User: An exposed phenylalanine sits on a strand of my target, a DUF7686 domain-containing protein from Eggerthellaceae. What does a minibinder need to fit around it?

Target: MSIGGAGYCADCYNRMTEDLMGLEHVDHPRLTVSFDVDGRARAFDVERLIFGDVVSWTAREQGAESGFEFNVTGPVDEDPADALSRLYEKVDRCLSVRSAELGEVPEDLKNAVWPHAVWRGDRHLGLSEGSFGRLTVDGAGDLALVIDGELVTGREFLDMLHSYEGFTLRWQIVDPSDDPTAAMPPLAGE

Starting binder: SDEGFRRFVRSLRSAVKFFVESMGKDVDLFEERFKRFVEENPDIDPELRKRLLKEFRRIARRYR

Predicted starting complex, target first:
């Protein structure tokens, strides 16, 4: 990992933090592989960062600027094996969700949805009713989402919502360390 | 790169959240330790230190 473009690695950062705090070094697996809802293998780099009494663990998809990314966070004295189990379970759980679907549009409906259709090749990309995506920025610095491990521009997301005119959109914004597959809390009213 | 910085800041945000919300500790204690770390780290130049402390203040605001 690079902080501010200086080429500073996470191991170098952790080693210095361990020395300052008198902590033992933790050696951990750097790779995990899981399978998405289509059975496709997804490989992740595993990174640990120490922030004093807290440790952050991130699984970041290899080879993709805007791929999957998952995090768990816990106390510094947590057994690293337990933290990694939580991370792996989260990766598996989140990869089991299909948030967007690729489908064909019947010829007689193409004109009704064409101006706002989002295409991937010759198939229409549609947003599932129960879905989540990670907020990010694209190469131009504009807001975007990662949905099912693929970059979706802000414009594309709004276009995907057009077919839901008349529906109610409920939303939740959660910390990267929280579970995006958890049930939404009830609305305040009682 | 900016990506590395953004990654670090995201992890820092999650760590601050856990420190305050799950461990019940004071964000001012985290801030004191973080300031010392960035000031004492020779690989963090003055401009990066300034950026990190600015981002930390944004994160910490939510807990004050």
């Amino acid at each position: 990992m690079s902080i501010g473009g200086a080429g500073y690695c996470a191991d170098c950062y952790n080693r210095m933090t361990e020395d300052l705090m008198g902590l033992e070094h933790v050696d951990h697996p750097r790779l995990t592989v899981s399978f998405d809802v289509d059975g496709r293998a997804r490989a992740f780099d595993v990174e640990r960062l120490i922030f004093g009494d807290v440790v952050s663990w991130t699984a970041r998809e290899q080879g993709a600027e805007s791929g999957f990314e998952f995090n768990v966070t816990g106390p510094v004295d947590e057994d690293p094996a337990d933290a990694l189990s939580r991370l792996y379970e989260k990766v598996d759980r989140c990869l089991s969700v299909r948030s967007a679907e690729l489908g064909e549009v019947p010829e007689d409906l193409k004109n009704a949805v064409w101006p706002h259709a989002v295409w991937r090749g010759d198939r229409h990309l549609g947003l599932s009713e129960g879905s989540f995506g990670r907020l990010t920025v694209d190469g131009a610095g504009d807001l975007a989402l990662v949905i099912d491990g693929e970059l979706v521009t802000g414009r594309e997301f709004l276009d995907m919502l057009h077919s839901y005119e008349g529906f109610t959109l409920r939303w939740q914004i959660v910390d990267p360390s929280d579970d995006p597959t958890a049930a939404m809390p009830p609305l305040a009213g009682e | 790169s900016d990506e590395g910085f953004r990654r670090f800041v995201r992890s820092l945000r999650s760590a601050v959240k856990f420190f305050v919300e799950s461990m019940g500790k004071d964000v001012d204690l985290f801030e004191e330790r973080f300031k010392r770390f960035v000031e004492e780290n020779p690989d963090i130049d003055p401009e990066l230190r300034k950026r990190l402390l600015k981002e930390f203040r944004r994160i910490a605001r939510r807990y004050r």

Reply: That residue is the target's Phe51, met by the binder's Phe8, Ser11, Leu12 and Ala15 from helix 1 and Phe30 from helix 2. All structures and binding outcomes here are computed estimates, not measurements.

User: What does S14Q/F19R do in the binder's first helix?

Reply: It comes out far behind the start in the prediction. Ser14 hydrogen-bonds to target Asp175, whereas the longer Gln14 bonds to target Asn71. Arg19 keeps Phe19's neighbors and forms a salt bridge with target Asp53, but binder Arg33 loses its own bridge there. Either swap could be responsible.

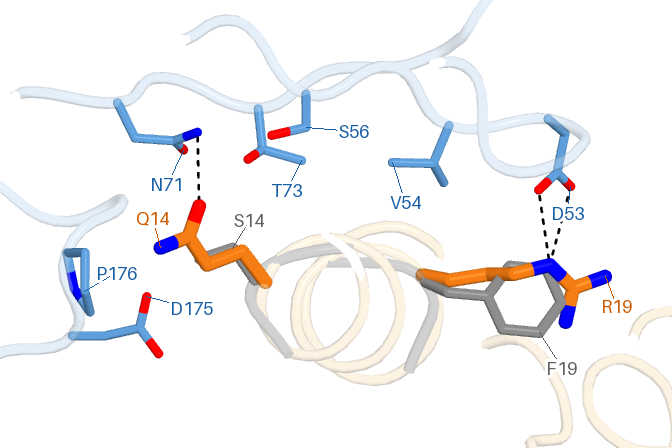
S14Q/F19R near Asp53, Asn71 and Asp175, with old side chains gray, new ones orange and target residues blue. Throughout, dashed lines are the polar contacts of just the one model drawn; only those that persist from model to model count as bonds in the text.

User: And A15M, in the same helix?

Reply: The prediction puts it far behind. Ala15 rests against target Phe51 and Val54. Methionine also reaches target Leu49 and Ser56, but binder Phe8 and Leu12 lose touch with Phe51, suggesting that the added bulk crowds them out.

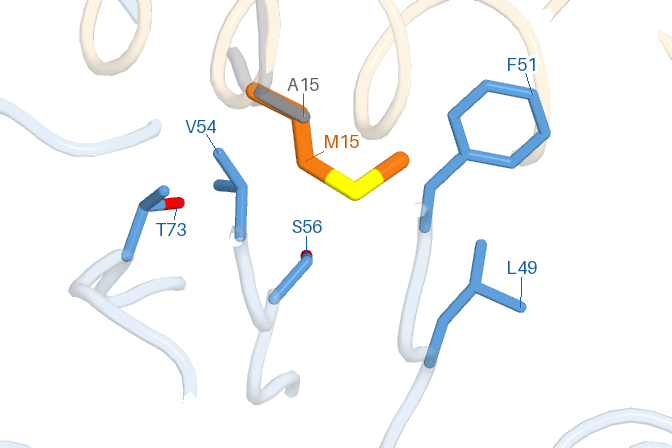
A15M beside target Leu49, Phe51, Val54 and Ser56.

User: How about F37Y in helix 2?

Reply: This variant comes out about level with the start. Phe37 touches target Tyr13; tyrosine adds the target's Met16, Thr17 and Leu20, plus a hydrogen bond to its Tyr8. The extra contacts bring no evident benefit.

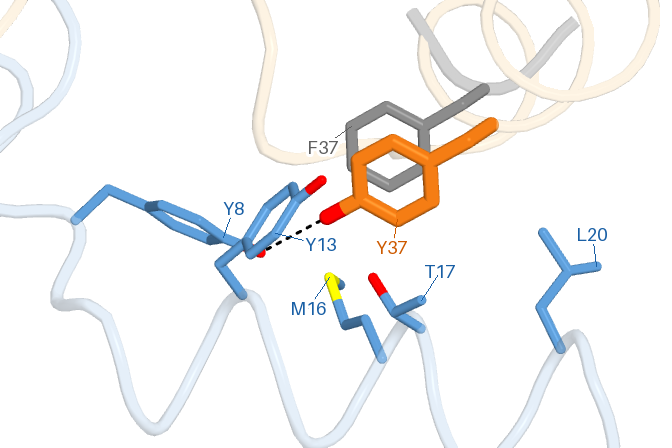
F37Y with target Tyr8, Tyr13, Met16, Thr17 and Leu20.

User: What about L12I/M23F in helix 1?

Reply: That pair falls far behind in the prediction. Ile12 still meets target Phe51, and Phe23 extends methionine's contact with target Asp53 to Val54 and Pro75. Isoleucine's branching near the backbone may suit the helix poorly, or the rigid ring may fit awkwardly; the contacts don't settle it.

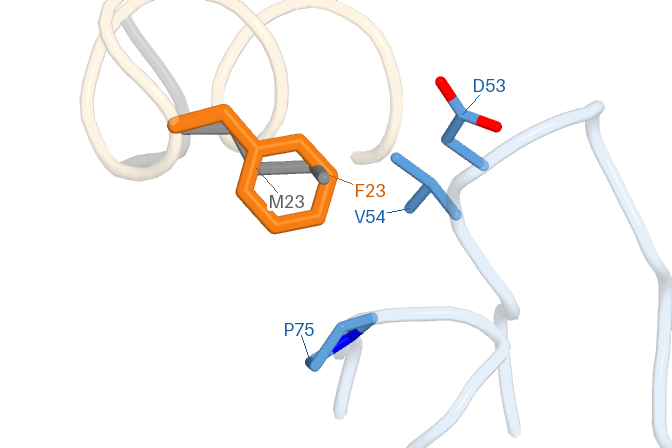
M23F beside target Asp53, Val54 and Pro75.

User: And R7Q/S11D, earlier in that helix?

Reply: It comes out behind the start. Gln7 removes a positive charge beside target Arg60 and only grazes it. Asp11 keeps serine's contact with target Phe51 and adds Leu49. Burying a carboxylate against those oily groups is a plausible cost, though the swaps aren't separated.

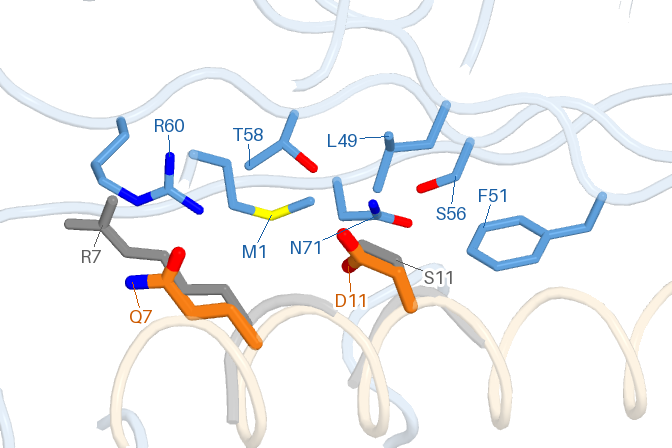
R7Q/S11D near target Met1, Leu49, Phe51 and Arg60.

User: What happens with R10Y?

Reply: It lands far behind in the prediction. Arg10, on helix 1, makes a salt bridge with target Glu69, despite the target's Arg134 nearby. Tyrosine lies against target Glu69, Asn71 and Pro176, which apparently cannot replace the charge pairing.

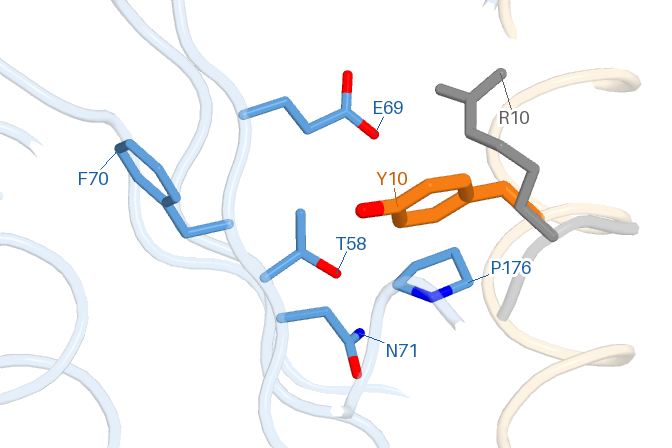
R10Y with target Glu69, Asn71 and Pro176.

User: How does R7Q/D43G fare?

Reply: It comes out ahead in the prediction and becomes the working design. Gln7 rests against target Met1 and Arg60 without arginine's repulsion. In the binder's loop after helix 2, Asp43 has no steady target contact, while Gly43 brushes target Tyr8, and binder Asn41 gains a hydrogen bond to that tyrosine. Charge relief, loop flexibility or both may help.

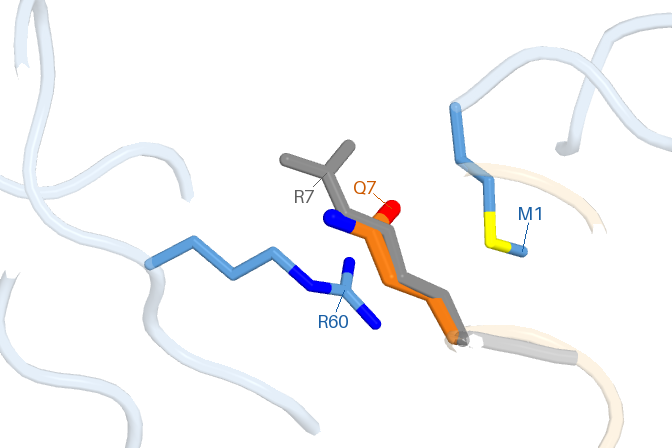
R7Q beside target Met1 and Arg60.

User: From there, what does R10W/K17A do?

Reply: The variant drops behind the working design. Trp10 spreads over the target from Thr58 to Pro176, and Ala17 still touches target Asp175. However, these helix 1 positions lose their salt bridges to target Glu69 and Asp178, and binder Ser14 trades its Asp175 bond for bonds to target Asn71 and Thr73. Any of those changes could matter.

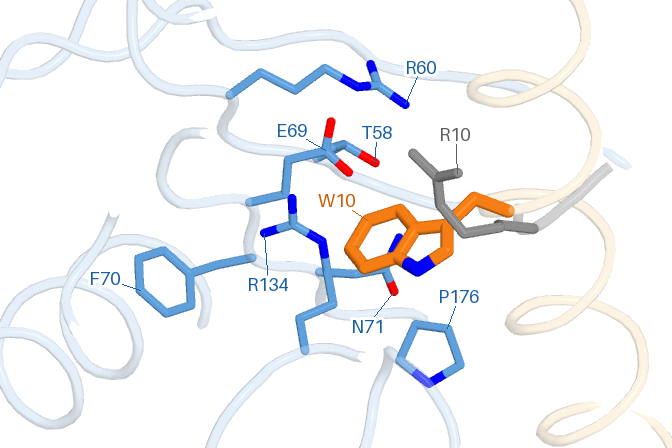
R10W among target Thr58, Glu69, Arg134 and Pro176.

User: And F37H?

Reply: The prediction is essentially unchanged. In the working design, Phe37 touches target Tyr13, Met16, Thr17 and Leu20. Histidine gives up Met16 and hydrogen-bonds to Thr17, perhaps an even exchange.

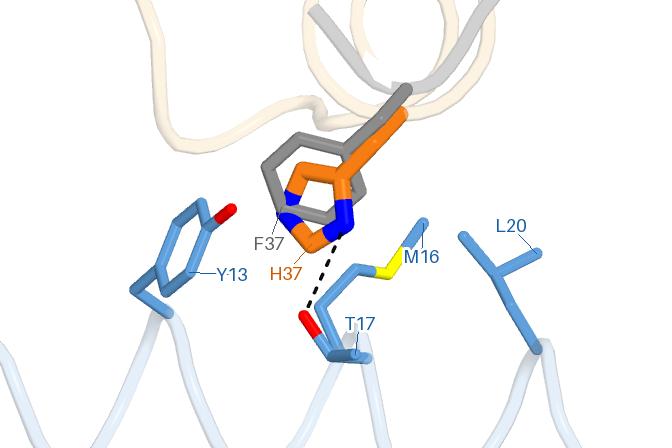
F37H with target Tyr13, Met16, Thr17 and Leu20.

User: What about F5Y/L12V in helix 1?

Reply: Together they come out behind. Either ring at position 5 only skims the target near Gly4. Val12 keeps leucine's contact with target Phe51, but is shorter and less favorable in a helix. Both variants with early branching at position 12 trail, though neither isolates it.

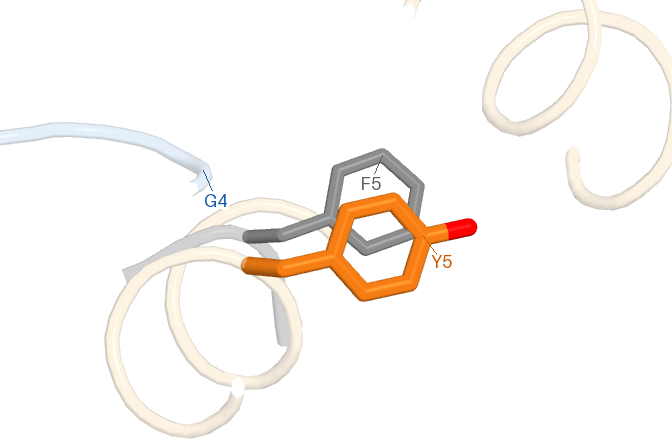
F5Y near target Gly4.

User: And N41D, in the loop after helix 2?

Reply: This swap moves ahead in the prediction and joins the working design. Aspartate keeps asparagine's hydrogen bond to target Tyr8 and its contact with Met16, and now also nestles against Tyr8. A carboxylate may accept the tyrosine's hydrogen bond better. Elsewhere, binder Phe37 leaves target Tyr13 and gains Met21, while binder Met23 leaves target Asp53.

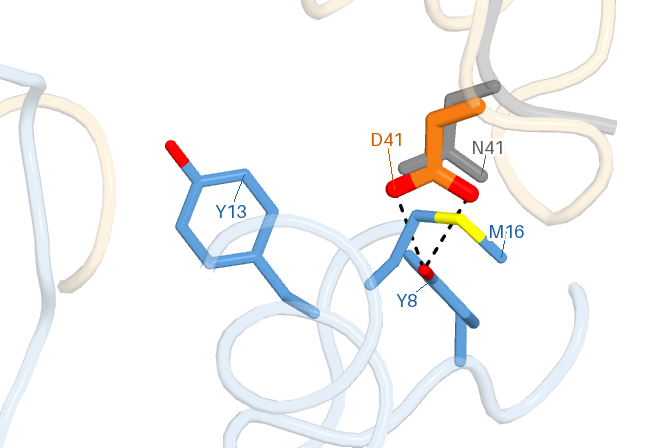
N41D beside target Tyr8, Tyr13 and Met16.

User: What does S14R do?

Reply: It comes out far behind, and the modelled binder sits differently. Serine's bond to target Asp175 disappears, and Arg14 instead pairs with target Asp53 and touches Val54. The long side chain probably cannot fit where serine does.

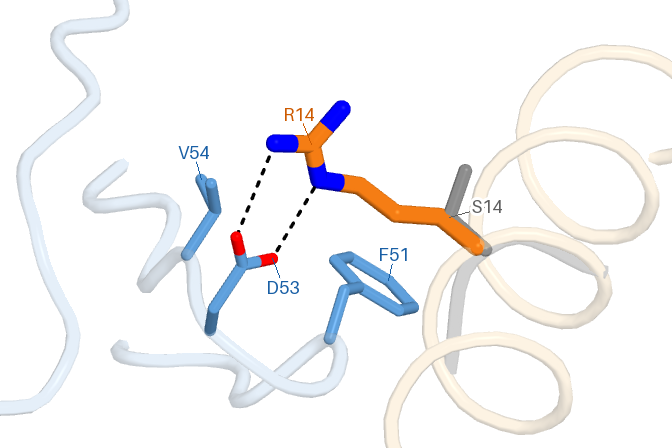
S14R near target Phe51, Asp53 and Val54, with the old binder laid onto the new pose.

User: How about F30M in helix 2?

Reply: It runs about even with the working design and isn't kept. Phe30 leans on target Phe51, which methionine hardly reaches, so this ring contact seems dispensable.

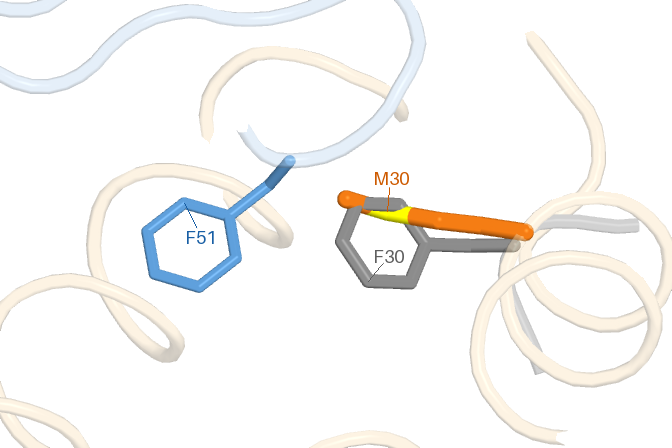
F30M beside target Phe51.

User: And S14N/D41V?

Reply: The prediction places it far behind. Asn14 touches target Pro176 and Ser177 but lacks serine's bond to Asp175. Val41 keeps target Met16, yet its side chain cannot hydrogen-bond to Tyr8. Both polar links go at once, so their separate costs are unknown.

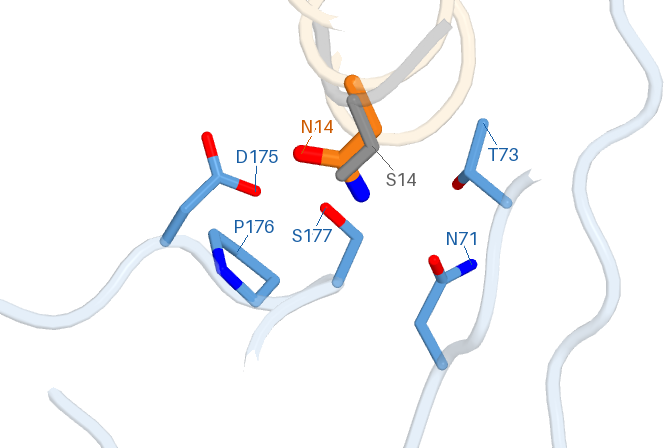
S14N near target Asp175, Pro176 and Ser177.

User: What does F37Y do on the current working design?

Reply: Here it comes out behind. Phe37 now lies against target Leu20 and Met21, and tyrosine retains only Met21, with no bond to target Tyr8. The same swap is neutral in the starting binder, so the ring's changed surroundings may leave the hydroxyl without a useful partner.

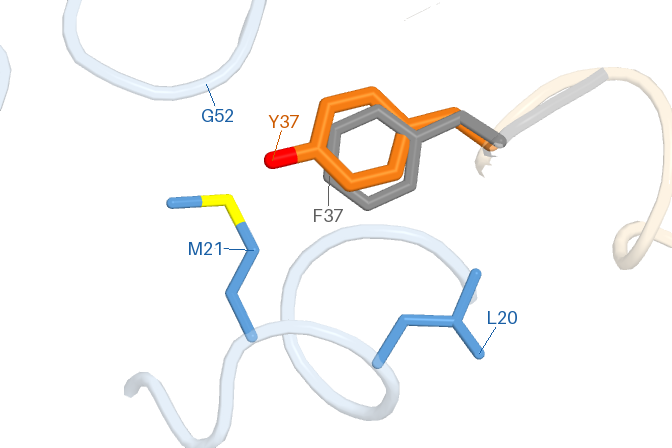
F37Y with target Leu20, Met21 and Gly52.

User: Which design is best overall, and what does this target want?

Reply: The predictions favor R7Q/N41D/D43G: SDEGFRQFVRSLRSAVKFFVESMGKDVDLFEERFKRFVEEDPGIDPELRKRLLKEFRRIARRYR

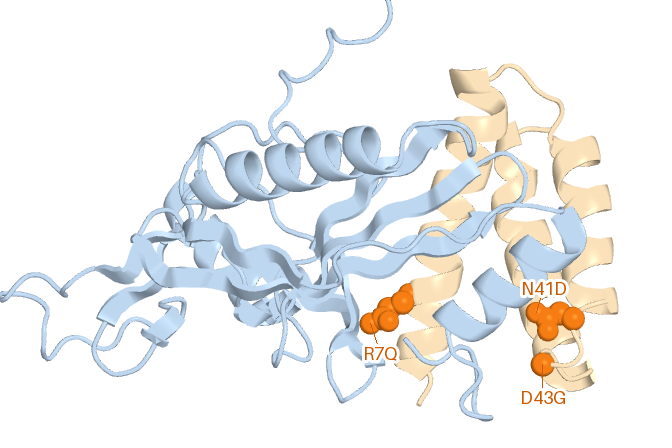
The whole complex, with the target pale blue, the binder pale orange and R7Q/N41D/D43G as orange spheres.

Helix 1 carries most of the modelled interface. The binder's hydrophobic Phe8, Leu12 and small Ala15 surround target Phe51, while its Phe18 and Phe19 cover target Val54. Around that core, the predictions favor matched polar partners: a small Ser14 for target Asp175, a positive Arg10 for target Glu69 and an acceptor, Asp41, for target Tyr8. Neutral Gln7 and flexible Gly43 are favored as a pair, and binder positions 30 and 37 allow some variation.

The predictions disfavor larger side chains at binder positions 14 and 15 and aromatic rings at 10. Less certainly, they disfavor a negative charge at 11 and early branching at 12. Extra contact that displaces an existing partner is often a poor trade.